# Designing a nanobody against a Vibrio DUF2850 protein

The target is a DUF2850 domain-containing protein from Vibrio, possibly just one domain of it.

Target sequence: MVHKSSALRSSRSRFLFVIPLAIVCVFGYFHQQSVDPRKVYGVWVEVDAPPYQSDTLELSSSGVVINNRLVSTSFEFDGKQVTIITGEGATVYVVTGPFDSPRLKRIVPVSPIKQFAKIMM

Starting nanobody, numbered sequentially along the chain: QVQLVESGGGLVQPGGRLRLSCAASGFTFDIHVMQWYRQSPGTERELVAAINDSGDIADYGDSVKGRFTISRDNAKTTVYLEMNSLKPEDTATYYCSADDDDGEYWGRGTQVTVSS

Predicted structure:
């Protein structure tokens, strides 16, 4: 009887502990999905610029390539912003626009204003 | 409903100072970049200052750099523009803005007039 009661209390304690852990794991999974940098991987081309003067920005697991030059081996993505920090300073892009036609708007540096559209999926 | 409400504009003499505020509601303020734009009649809207979500990265347009300071208080969901050494060329309607997946959020603007 005491052994059965101890087993039930122990089982409920493990169950109560497992439920909070499961909630934490589910929250962590959805958080990780929301800040997954793969959401911004691809080739982005500057809009509203002449074709010979438009910049190309490539984001990948290998880092940041601008006009076929690797400028950083990494970038930070927090679910909304792409941040690239080099020895020359910070560059910040904001993801905007609808899912099927997303844009990267460069907001740091403030000038000149540049915006990029993702090309061909 | 997203709201951005600018305040603190007014009439000031050249060399004066003003502090603009933008109270935000209806979205997750602390994950959004905030921006200040300005526009004079007959001109295009000009990006004046921007600040990242945490407030540790900011930049300014060349015409205001060194005179204007952008800051934010995420607990109050408010972004500020401290304007010093104001010039007549700073006369404009100032707008607070944020970008999101469904487009841009804009306030109604606050008028700043620098005149003797």
């Amino acid at each position: 009887m005491v052994h059965k009661s101890s087993a039930l209390r122990s089982s409920r304690s493990r169950f109560l502990f497992v439920i909070p852990l499961a909630i934490v794991c589910v929250f962590g999974y959805f958080h990780q999905q929301s800040v997954d940098p793969r959401k911004v991987y691809g080739v982005w081309v500057e809009v509203d610029a002449p074709p010979y003067q438009s910049d190309t920005l490539e984001l990948s697991s290998s880092g940041v390539v601008i006009n076929n030059r690797l400028v950083s081996t990494s970038f930070e993505f927090d679910g909304k912003q792409v941040t690239i920090i080099t020895g020359e300073g910070a560059t910040v892009y904001v993801v905007t626009g609808p899912f099927d036609s997303p844009r990267l708007k460069r907001i740091v540096p403030v000038s000149p204003i540049k915006q990029f559209a993702k090309i061909m999926m | 409903q997203v709201q951005l409400v600018e305040s603190g504009g007014g009439l000031v003499q050249p060399g004066g100072r003003l502090r603009l505020s933008c109270a935000a509601s209806g979205f997750t303020f602390d994950i959004h970049v905030m921006q200040w734009y300005r526009q004079s009649p007959g001109t295009e809207r000009e990006l004046v200052a921007a600040i990242n979500d945490s407030g540790d990265i900011a930049d300014y347009g060349d015409s205001v750099k060194g005179r204007f300071t952008i800051s934010r208080d995420n607990a109050k969901t408010t972004v500020y523009l401290e304007m010093n050494s104001l010039k007549p060329e700073d006369t404009a309607t100032y707008y607070c803005s944020a970008d999101d997946d469904d487009g841009e959020y804009w306030g109604r603007g606050t008028q700043v007039t620098v005149s003797s």

Every structure and outcome here is a computed prediction, and none comes from a binding experiment.

1. What happens if the nanobody takes Asp53 to Pro in CDR2, with Asp101 to Glu and Glu104 to Leu in CDR3? Prediction: the calculation strongly disfavors the trio, and the starting design remains the current lead. There, Asp53 hydrogen-bonds to target Gln81, Asp101 forms a salt bridge with target Lys80 and a backbone hydrogen bond with target Gly97, and Glu104 grazes target Lys105. The variant cannot be placed reliably. Proline's rigid ring and inability to mimic aspartate's bonding may contribute.

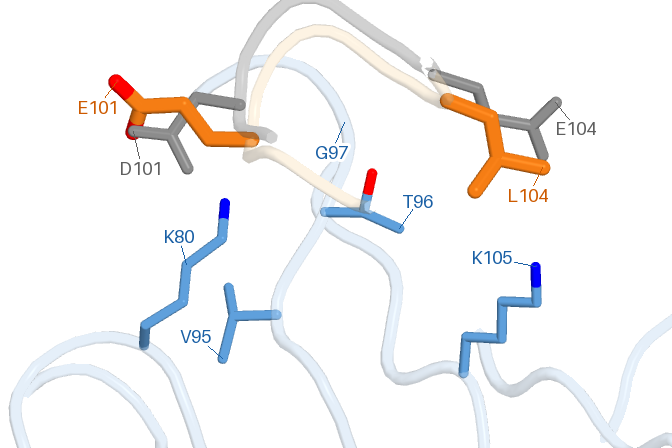
Asp101 to Glu and Glu104 to Leu, overlaid on the earlier pose near target Lys80, Gly97 and Lys105, with old side chains gray, new ones orange and target residues blue. These views use one predicted model apiece and draw its polar contacts as dashes; the text counts only contacts that most of the models share.

2. How does CDR3 respond to Asp99 to Leu and Asp102 to Lys? Prediction: the pair is disfavored, so the current lead stays. The binder's Asp99 forms a salt bridge with target Lys105, which leucine cannot do, while Asp102 has no lasting contact. With the variant's position uncertain, it is unclear whether that lost charge pairing is responsible.

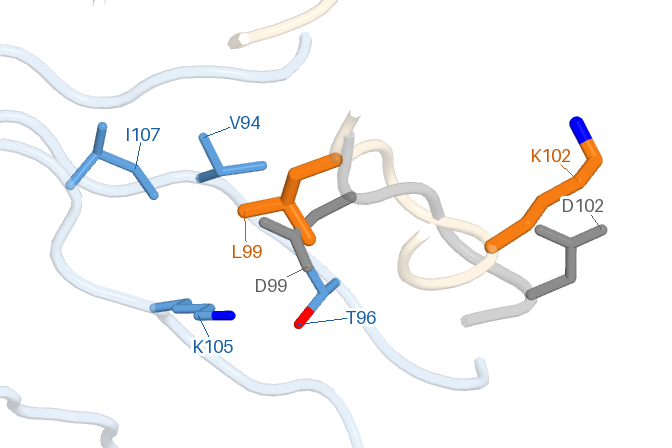
Asp99 to Leu and Asp102 to Lys, with target Val94, Thr96, Lys105 and Ile107.

3. What about Asp99 to Leu and Asp102 to Lys together with Phe29 to Ser in CDR1? Prediction: this set is favored and becomes the current lead. The binder's Leu99 trades the salt bridge for nonpolar contact with target Thr96 and Lys105, and Lys102 brushes target Thr96 through Pro98. Its His32 now rests against target Lys80, Asn52 bonds to target Gln81, and Asp53 leaves Gln81 and the like-charged target Asp78 to pair with Lys80. Only Ser29 separates this round from the previous one, yet neither residue at 29 steadily touches the target. The effect is presumably indirect, perhaps through CDR1's shape.

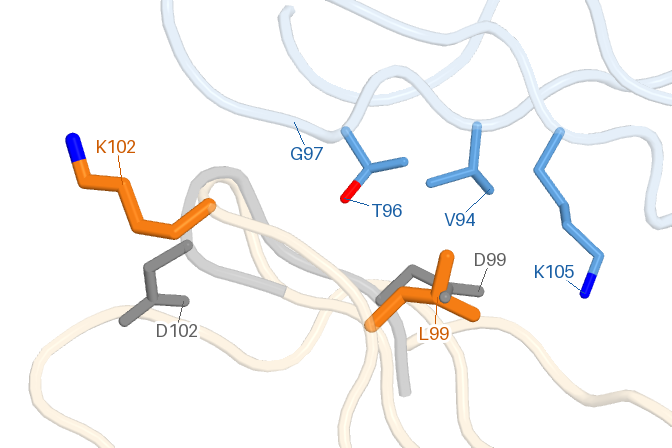
Asp99 to Leu and Asp102 to Lys, with target Val94, Thr96, Gly97 and Lys105.

4. Where do Val33 to Tyr in CDR1, Ile57 to His in CDR2 and Asp101 to Asn in CDR3 take the design? Prediction: far behind the current lead, strongly disfavored by the calculation. The binder's Val33 sits against target Val94 and Ile107, Ile57 against target Val92, and Asp101's backbone bonds to target Gly97. No dependable complex emerges. Tyrosine may crowd these greasy strand residues, and histidine may be too polar for them.

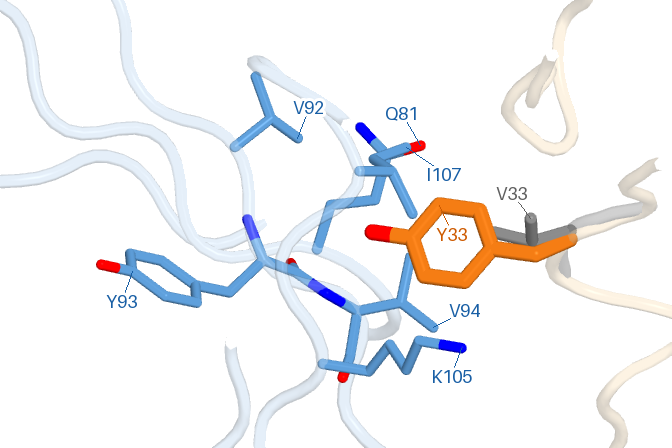
Val33 to Tyr, overlaid on the earlier pose near target Val92, Val94 and Ile107.

5. What comes of Asp30 to Asn and Gln35 to Ala in CDR1, plus Asp53 to Leu? Prediction: all three are dropped, being heavily disfavored as a set. In the current lead, Asp30 skims target Lys80, Asp53 forms a salt bridge with it, and Gln35 hydrogen-bonds to target Lys105. The variant has no trustworthy pose, plausibly because it strips polar partners from both lysines at once.

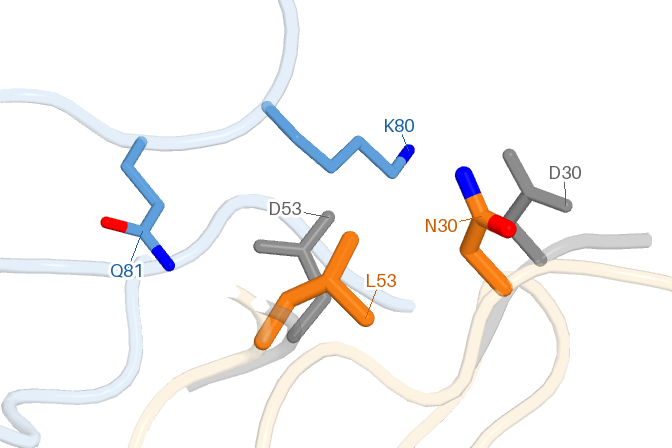
Asp53 to Leu and Asp30 to Asn, with target Lys80 and Gln81.

6. How do Asp53 to Gln and CDR3's Gly103 to Ala compare? Prediction: the calculation has no real preference, and the current lead is kept. The binder's Gln53 replaces the salt bridge to target Lys80 with a hydrogen bond. Ala103 loses glycine's backbone bond to target Thr96 and stays in light contact, while Lys102 gains a backbone bond to target Gly97. These exchanges may roughly cancel.

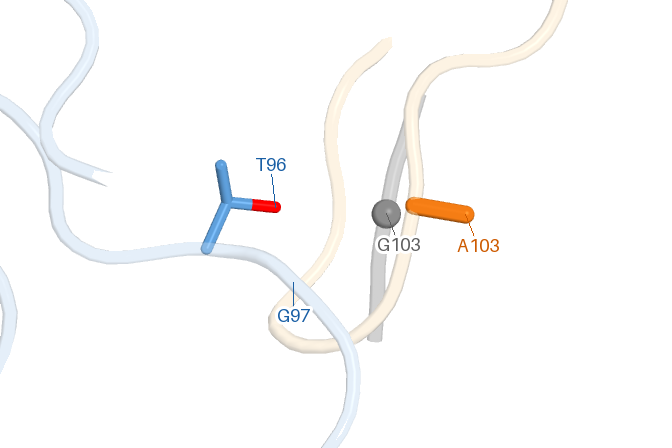
Gly103 to Ala, with target Thr96 and Gly97.

7. What is the effect of Ala50 to Leu and Asp59 to Asn in CDR2, with Gly103 to Asp? Prediction: the combination is sharply disfavored and set aside. The binder's Ala50 touches target Ile107, Asp59 lies against target Val110 and hydrogen-bonds to its backbone, and Gly103 bonds to target Thr96. The variant's placement is unresolved. Leucine may need too much room, and asparagine generally accepts hydrogen bonds less strongly than aspartate.

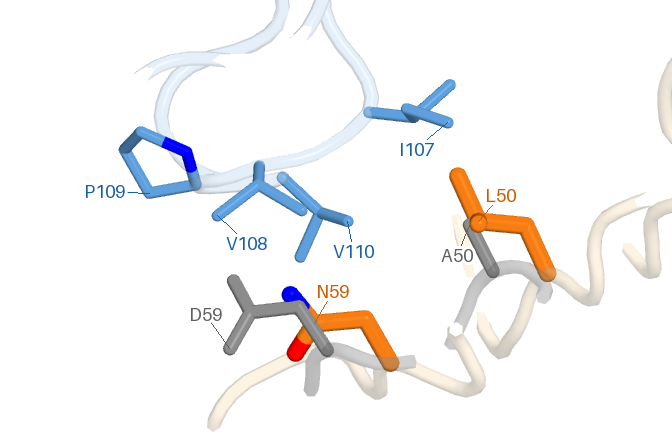
Asp59 to Asn and Ala50 to Leu, with target Ile107, Val108, Pro109 and Val110.

8. How does the design fare with Ile57 to Leu and Gly103 to Gln? Prediction: it is disfavored relative to the current lead, which stands. The binder's Leu57 keeps contact with target Val92 and also reaches Val108. Gln103 gives up the backbone bond to target Thr96, while Lys102 gains one to target Gly97, much as in round 6. These contacts do not explain the decline.

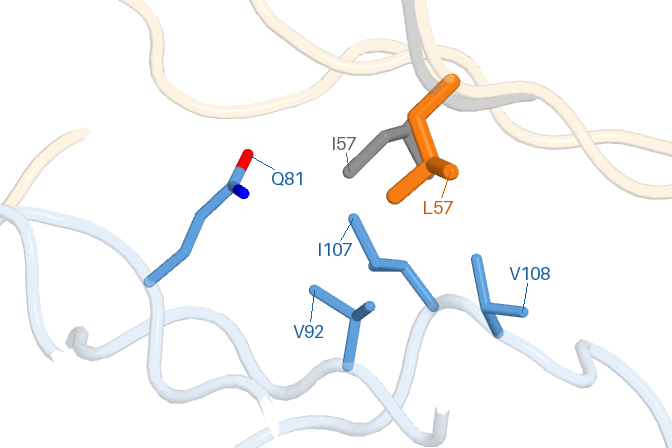
Ile57 to Leu, with target Gln81, Val92, Ile107 and Val108.

9. What follows from Asp59 to Lys and, in CDR3, Asp100 to Leu? Prediction: the calculation strongly disfavors them, and neither is kept. The binder's Asp59 bonds to the backbone of target Val110, and Asp100 uses its own backbone to bond to target Thr96. No clear binding mode is found. Lysine's side chain cannot accept a hydrogen bond as aspartate's does, which could undo the Val110 contact.

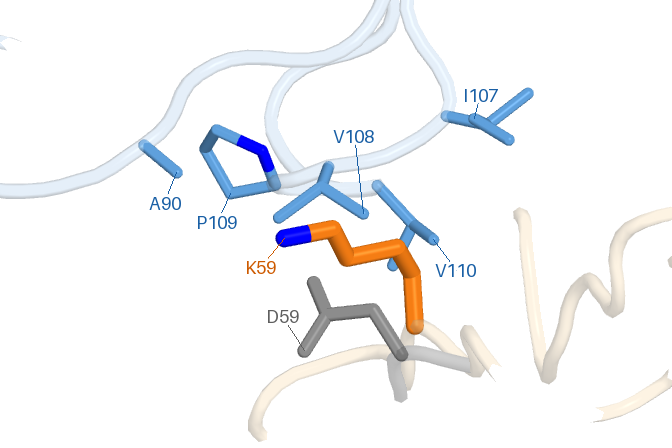
Asp59 to Lys, overlaid on the earlier pose near target Ile107, Val108, Pro109 and Val110.

10. And Asp53 to Asn with Asp101 to Leu? Prediction: this pair is heavily disfavored, leaving the current lead in place. The swaps replace the binder's salt bridge partner for target Lys80 and the residue whose backbone bonds to target Gly97, and the variant has no settled pose. Since neutral Gln53 was tolerated in round 6, suspicion leans toward Leu101, which might alter the shape of CDR3.

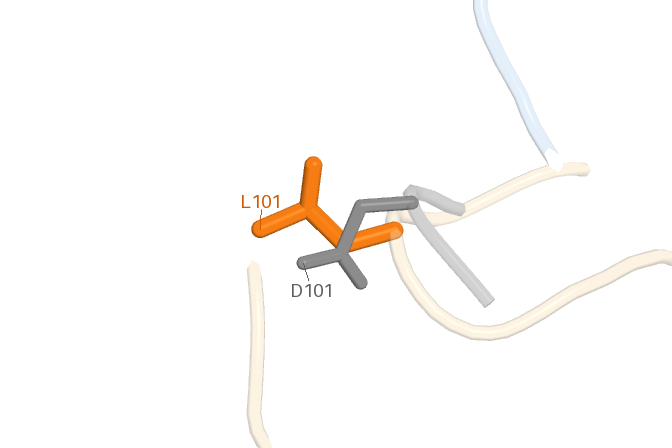
Asp101 to Leu, overlaid on the earlier pose, with no target residue near enough to draw.

11. What do Ile57 to Trp and Lys102 to Ser do? Prediction: strongly disfavored, they go no further. The binder's Ile57 meets target Val92, whereas Lys102 only brushes target Thr96 through Pro98. The new complex is too uncertain to interpret, though tryptophan's broad ring may fit poorly where isoleucine sits.

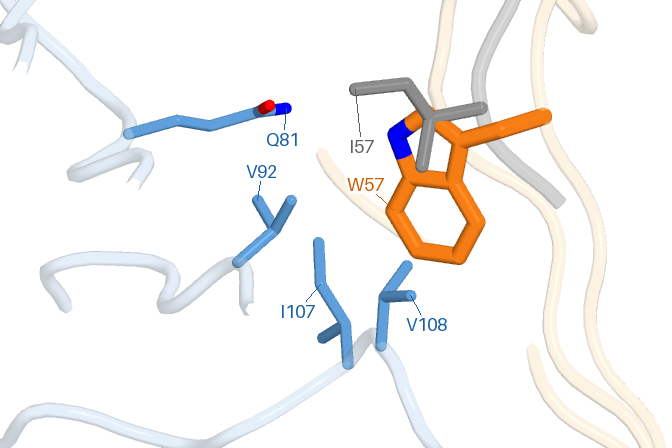
Ile57 to Trp, with target Gln81, Val92, Ile107 and Val108.

12. How do Val33 to Thr, CDR2's Asn52 to Gln and Leu99 to Val work together? Prediction: the calculation disfavors them by a wide margin, and the current lead holds. The binder's Val33 contacts target Val94 and Ile107, Asn52 bonds to target Gln81, and Leu99 leans on target Thr96 and Lys105. The variant cannot be positioned with confidence. Adding a hydroxyl, lengthening an amide and shortening a nonpolar chain could each disturb a close fit.

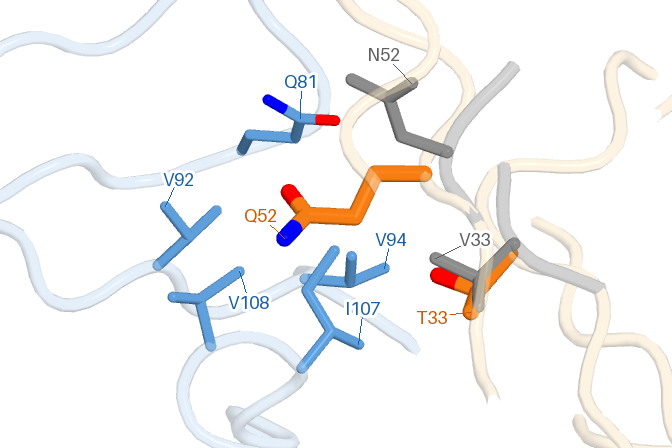
Asn52 to Gln and Val33 to Thr, overlaid on the earlier pose near target Gln81, Val94 and Ile107.

13. What changes with Thr28 to Pro in CDR1 and Asp53 to Ser? Prediction: the calculation favors the pair, making this the current lead. The binder's Ser53 gives up the salt bridge and only grazes target Lys80, and position 28 has no lasting contact before or after. The direct contacts therefore do not account for the gain. Proline might steady CDR1, but the two swaps cannot be separated.

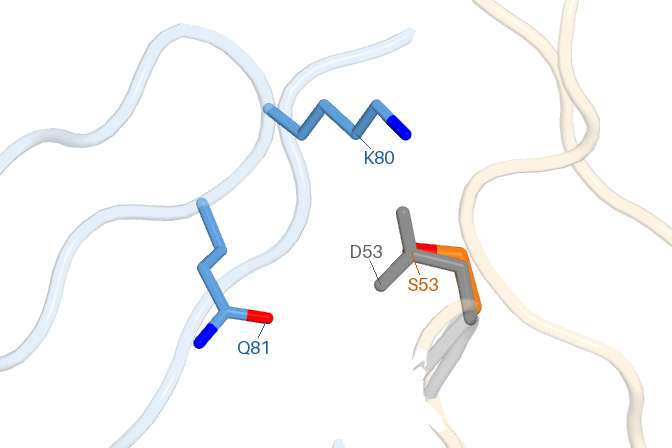
Asp53 to Ser, with target Lys80 and Gln81.

14. What if Val33 to Ile, Ser53 to Thr and Asp59 to Ser arrive together? Prediction: the set is markedly disfavored and discarded. The binder's Val33 contacts target Val94 and Ile107, Ser53 skims target Lys80, and Asp59 bonds to the backbone of target Val110. No reliable arrangement results. Isoleucine and threonine each add bulk, while serine may be too short to keep aspartate's bond.

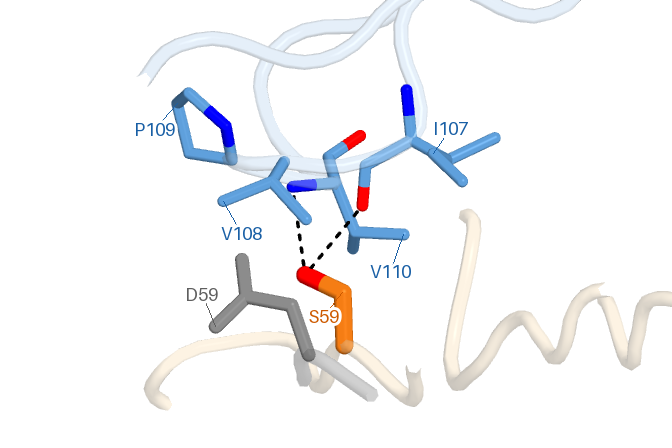
Asp59 to Ser, with target Ile107, Val108, Pro109 and Val110.

15. How are Asp30 to Tyr, Asp59 to Leu and Gly103 to Met received? Prediction: the current lead stays, as the calculation strongly disfavors this variant. In the lead, Asp30 now forms a salt bridge with target Lys80, Asp59 bonds to target Val110, and Gly103 to target Thr96. The variant's pose is undetermined, but tyrosine cannot supply the charge, nor leucine the side-chain hydrogen bond.

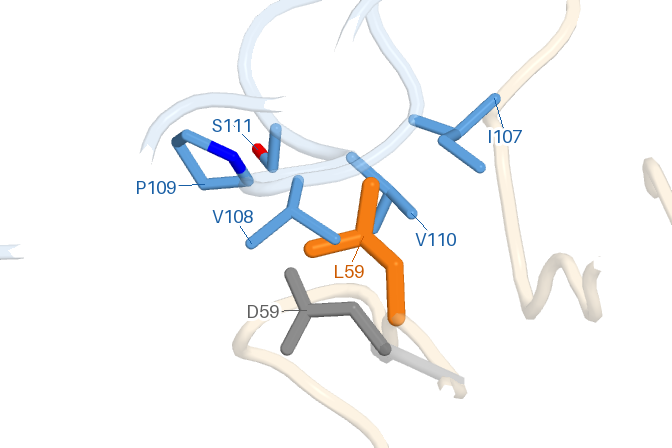
Asp59 to Leu, overlaid on the earlier pose near target Val108, Pro109, Val110 and Ser111.

16. What about Ala50 to Trp with Asp100 to Glu? Prediction: these are heavily disfavored and left behind. The binder's Ala50 lies against target Ile107, and Asp100's backbone bonds to target Thr96. The modelled complex is unreliable. As with Leu50 earlier, a larger side chain may not fit where a methyl group already reaches the target.

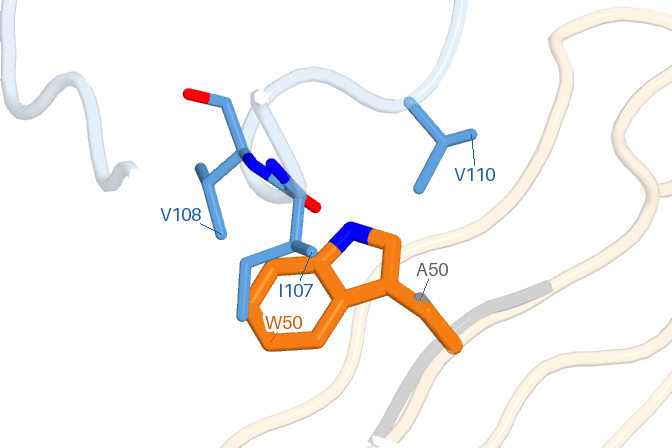
Ala50 to Trp, overlaid on the earlier pose near target Ile107, Val108 and Val110.

17. Where do Val33 to Ala and Gly103 to Tyr leave things? Prediction: the pair is strongly favored and takes over as the current lead. The binder's Ala33 keeps contact with target Val94 but loses Ile107, and Tyr103 only skirts target Thr96 and Gly97, without glycine's backbone bond. Elsewhere in the binder, Asp30 nestles against target Lys80, Ile57 regains contact with target Val92, Lys102 bonds to target Gly97, and Glu104 loses a salt bridge to target Lys105. The Gly97 bond also appeared in rounds 6 and 8 without a gain. A smaller residue at 33 may let the surfaces settle together, though neither swap is tested alone.

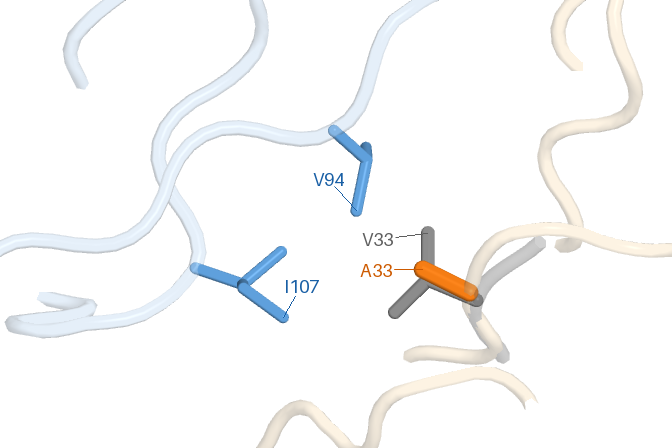
Val33 to Ala, with target Val94 and Ile107.

18. What results from Asp30 to Ala and Asp100 to Tyr? Prediction: the calculation strongly disfavors the pair, so the current lead is unchanged. The binder's Asp30 both rests against and forms a salt bridge with target Lys80, and Asp100's backbone bonds to target Thr96. The variant finds no convincing pose. Alanine removes the charge pairing, and tyrosine may distort CDR3.

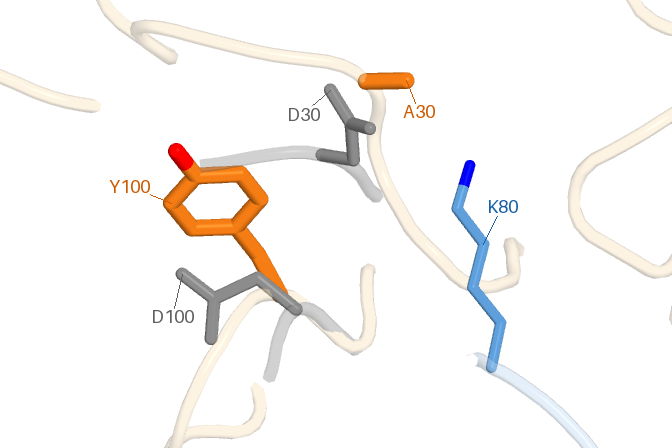
Asp30 to Ala and Asp100 to Tyr, overlaid on the earlier pose near target Lys80.

The best design overall comes from round 17 and is strongly favored over the start, with a confidently predicted interface. It carries Thr28 to Pro, Phe29 to Ser, Val33 to Ala, Asp53 to Ser, Asp99 to Leu, Asp102 to Lys and Gly103 to Tyr.

Final sequence: QVQLVESGGGLVQPGGRLRLSCAASGFPSDIHAMQWYRQSPGTERELVAAINSSGDIADYGDSVKGRFTISRDNAKTTVYLEMNSLKPEDTATYYCSALDDKYEYWGRGTQVTVSS

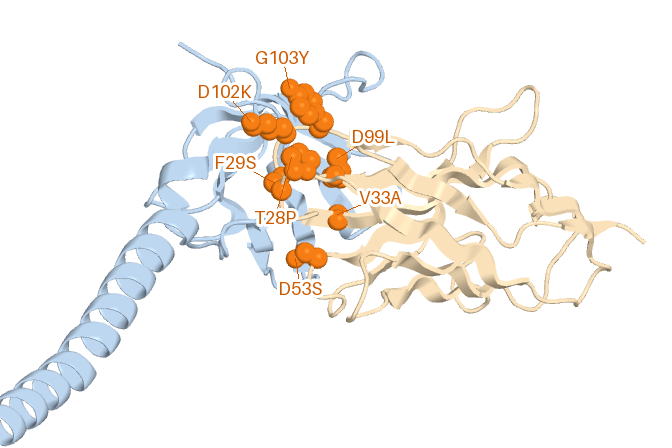
The whole final complex, with the target pale blue, the binder pale orange and side chains that differ from the start as orange spheres.

So what does this target want? The predictions favor compact nonpolar side chains over its hydrophobic surface: binder Ala33 on target Val94, Ala50 on Ile107, Ile57 on Val92, and framework Leu47 on Val110 and Ile113. Around these they favor polar partners: binder Asp30 for target Lys80, Asn52 for Gln81, Gln35 and framework Tyr37 for Lys105, and Asp59 for the backbone of Val110. Binder His32 adds a bond to the backbone of target Val95.

In CDR3, the favored design lays Leu99 against target Thr96 and Lys105, and bonds to target Thr96 and Gly97 through the backbone of binder residues 100 to 102. It does without salt bridges from binder positions 53 and 99, and includes Pro28 and Ser29 away from direct contact.

The predictions argue against enlarging binder positions 33 or 50, replacing Ile57, or giving up the aspartates at 30, 59, 100 and 101. Every variant that did so was disfavored, but each carried other swaps, so these cautions are patterns across rounds rather than isolated effects.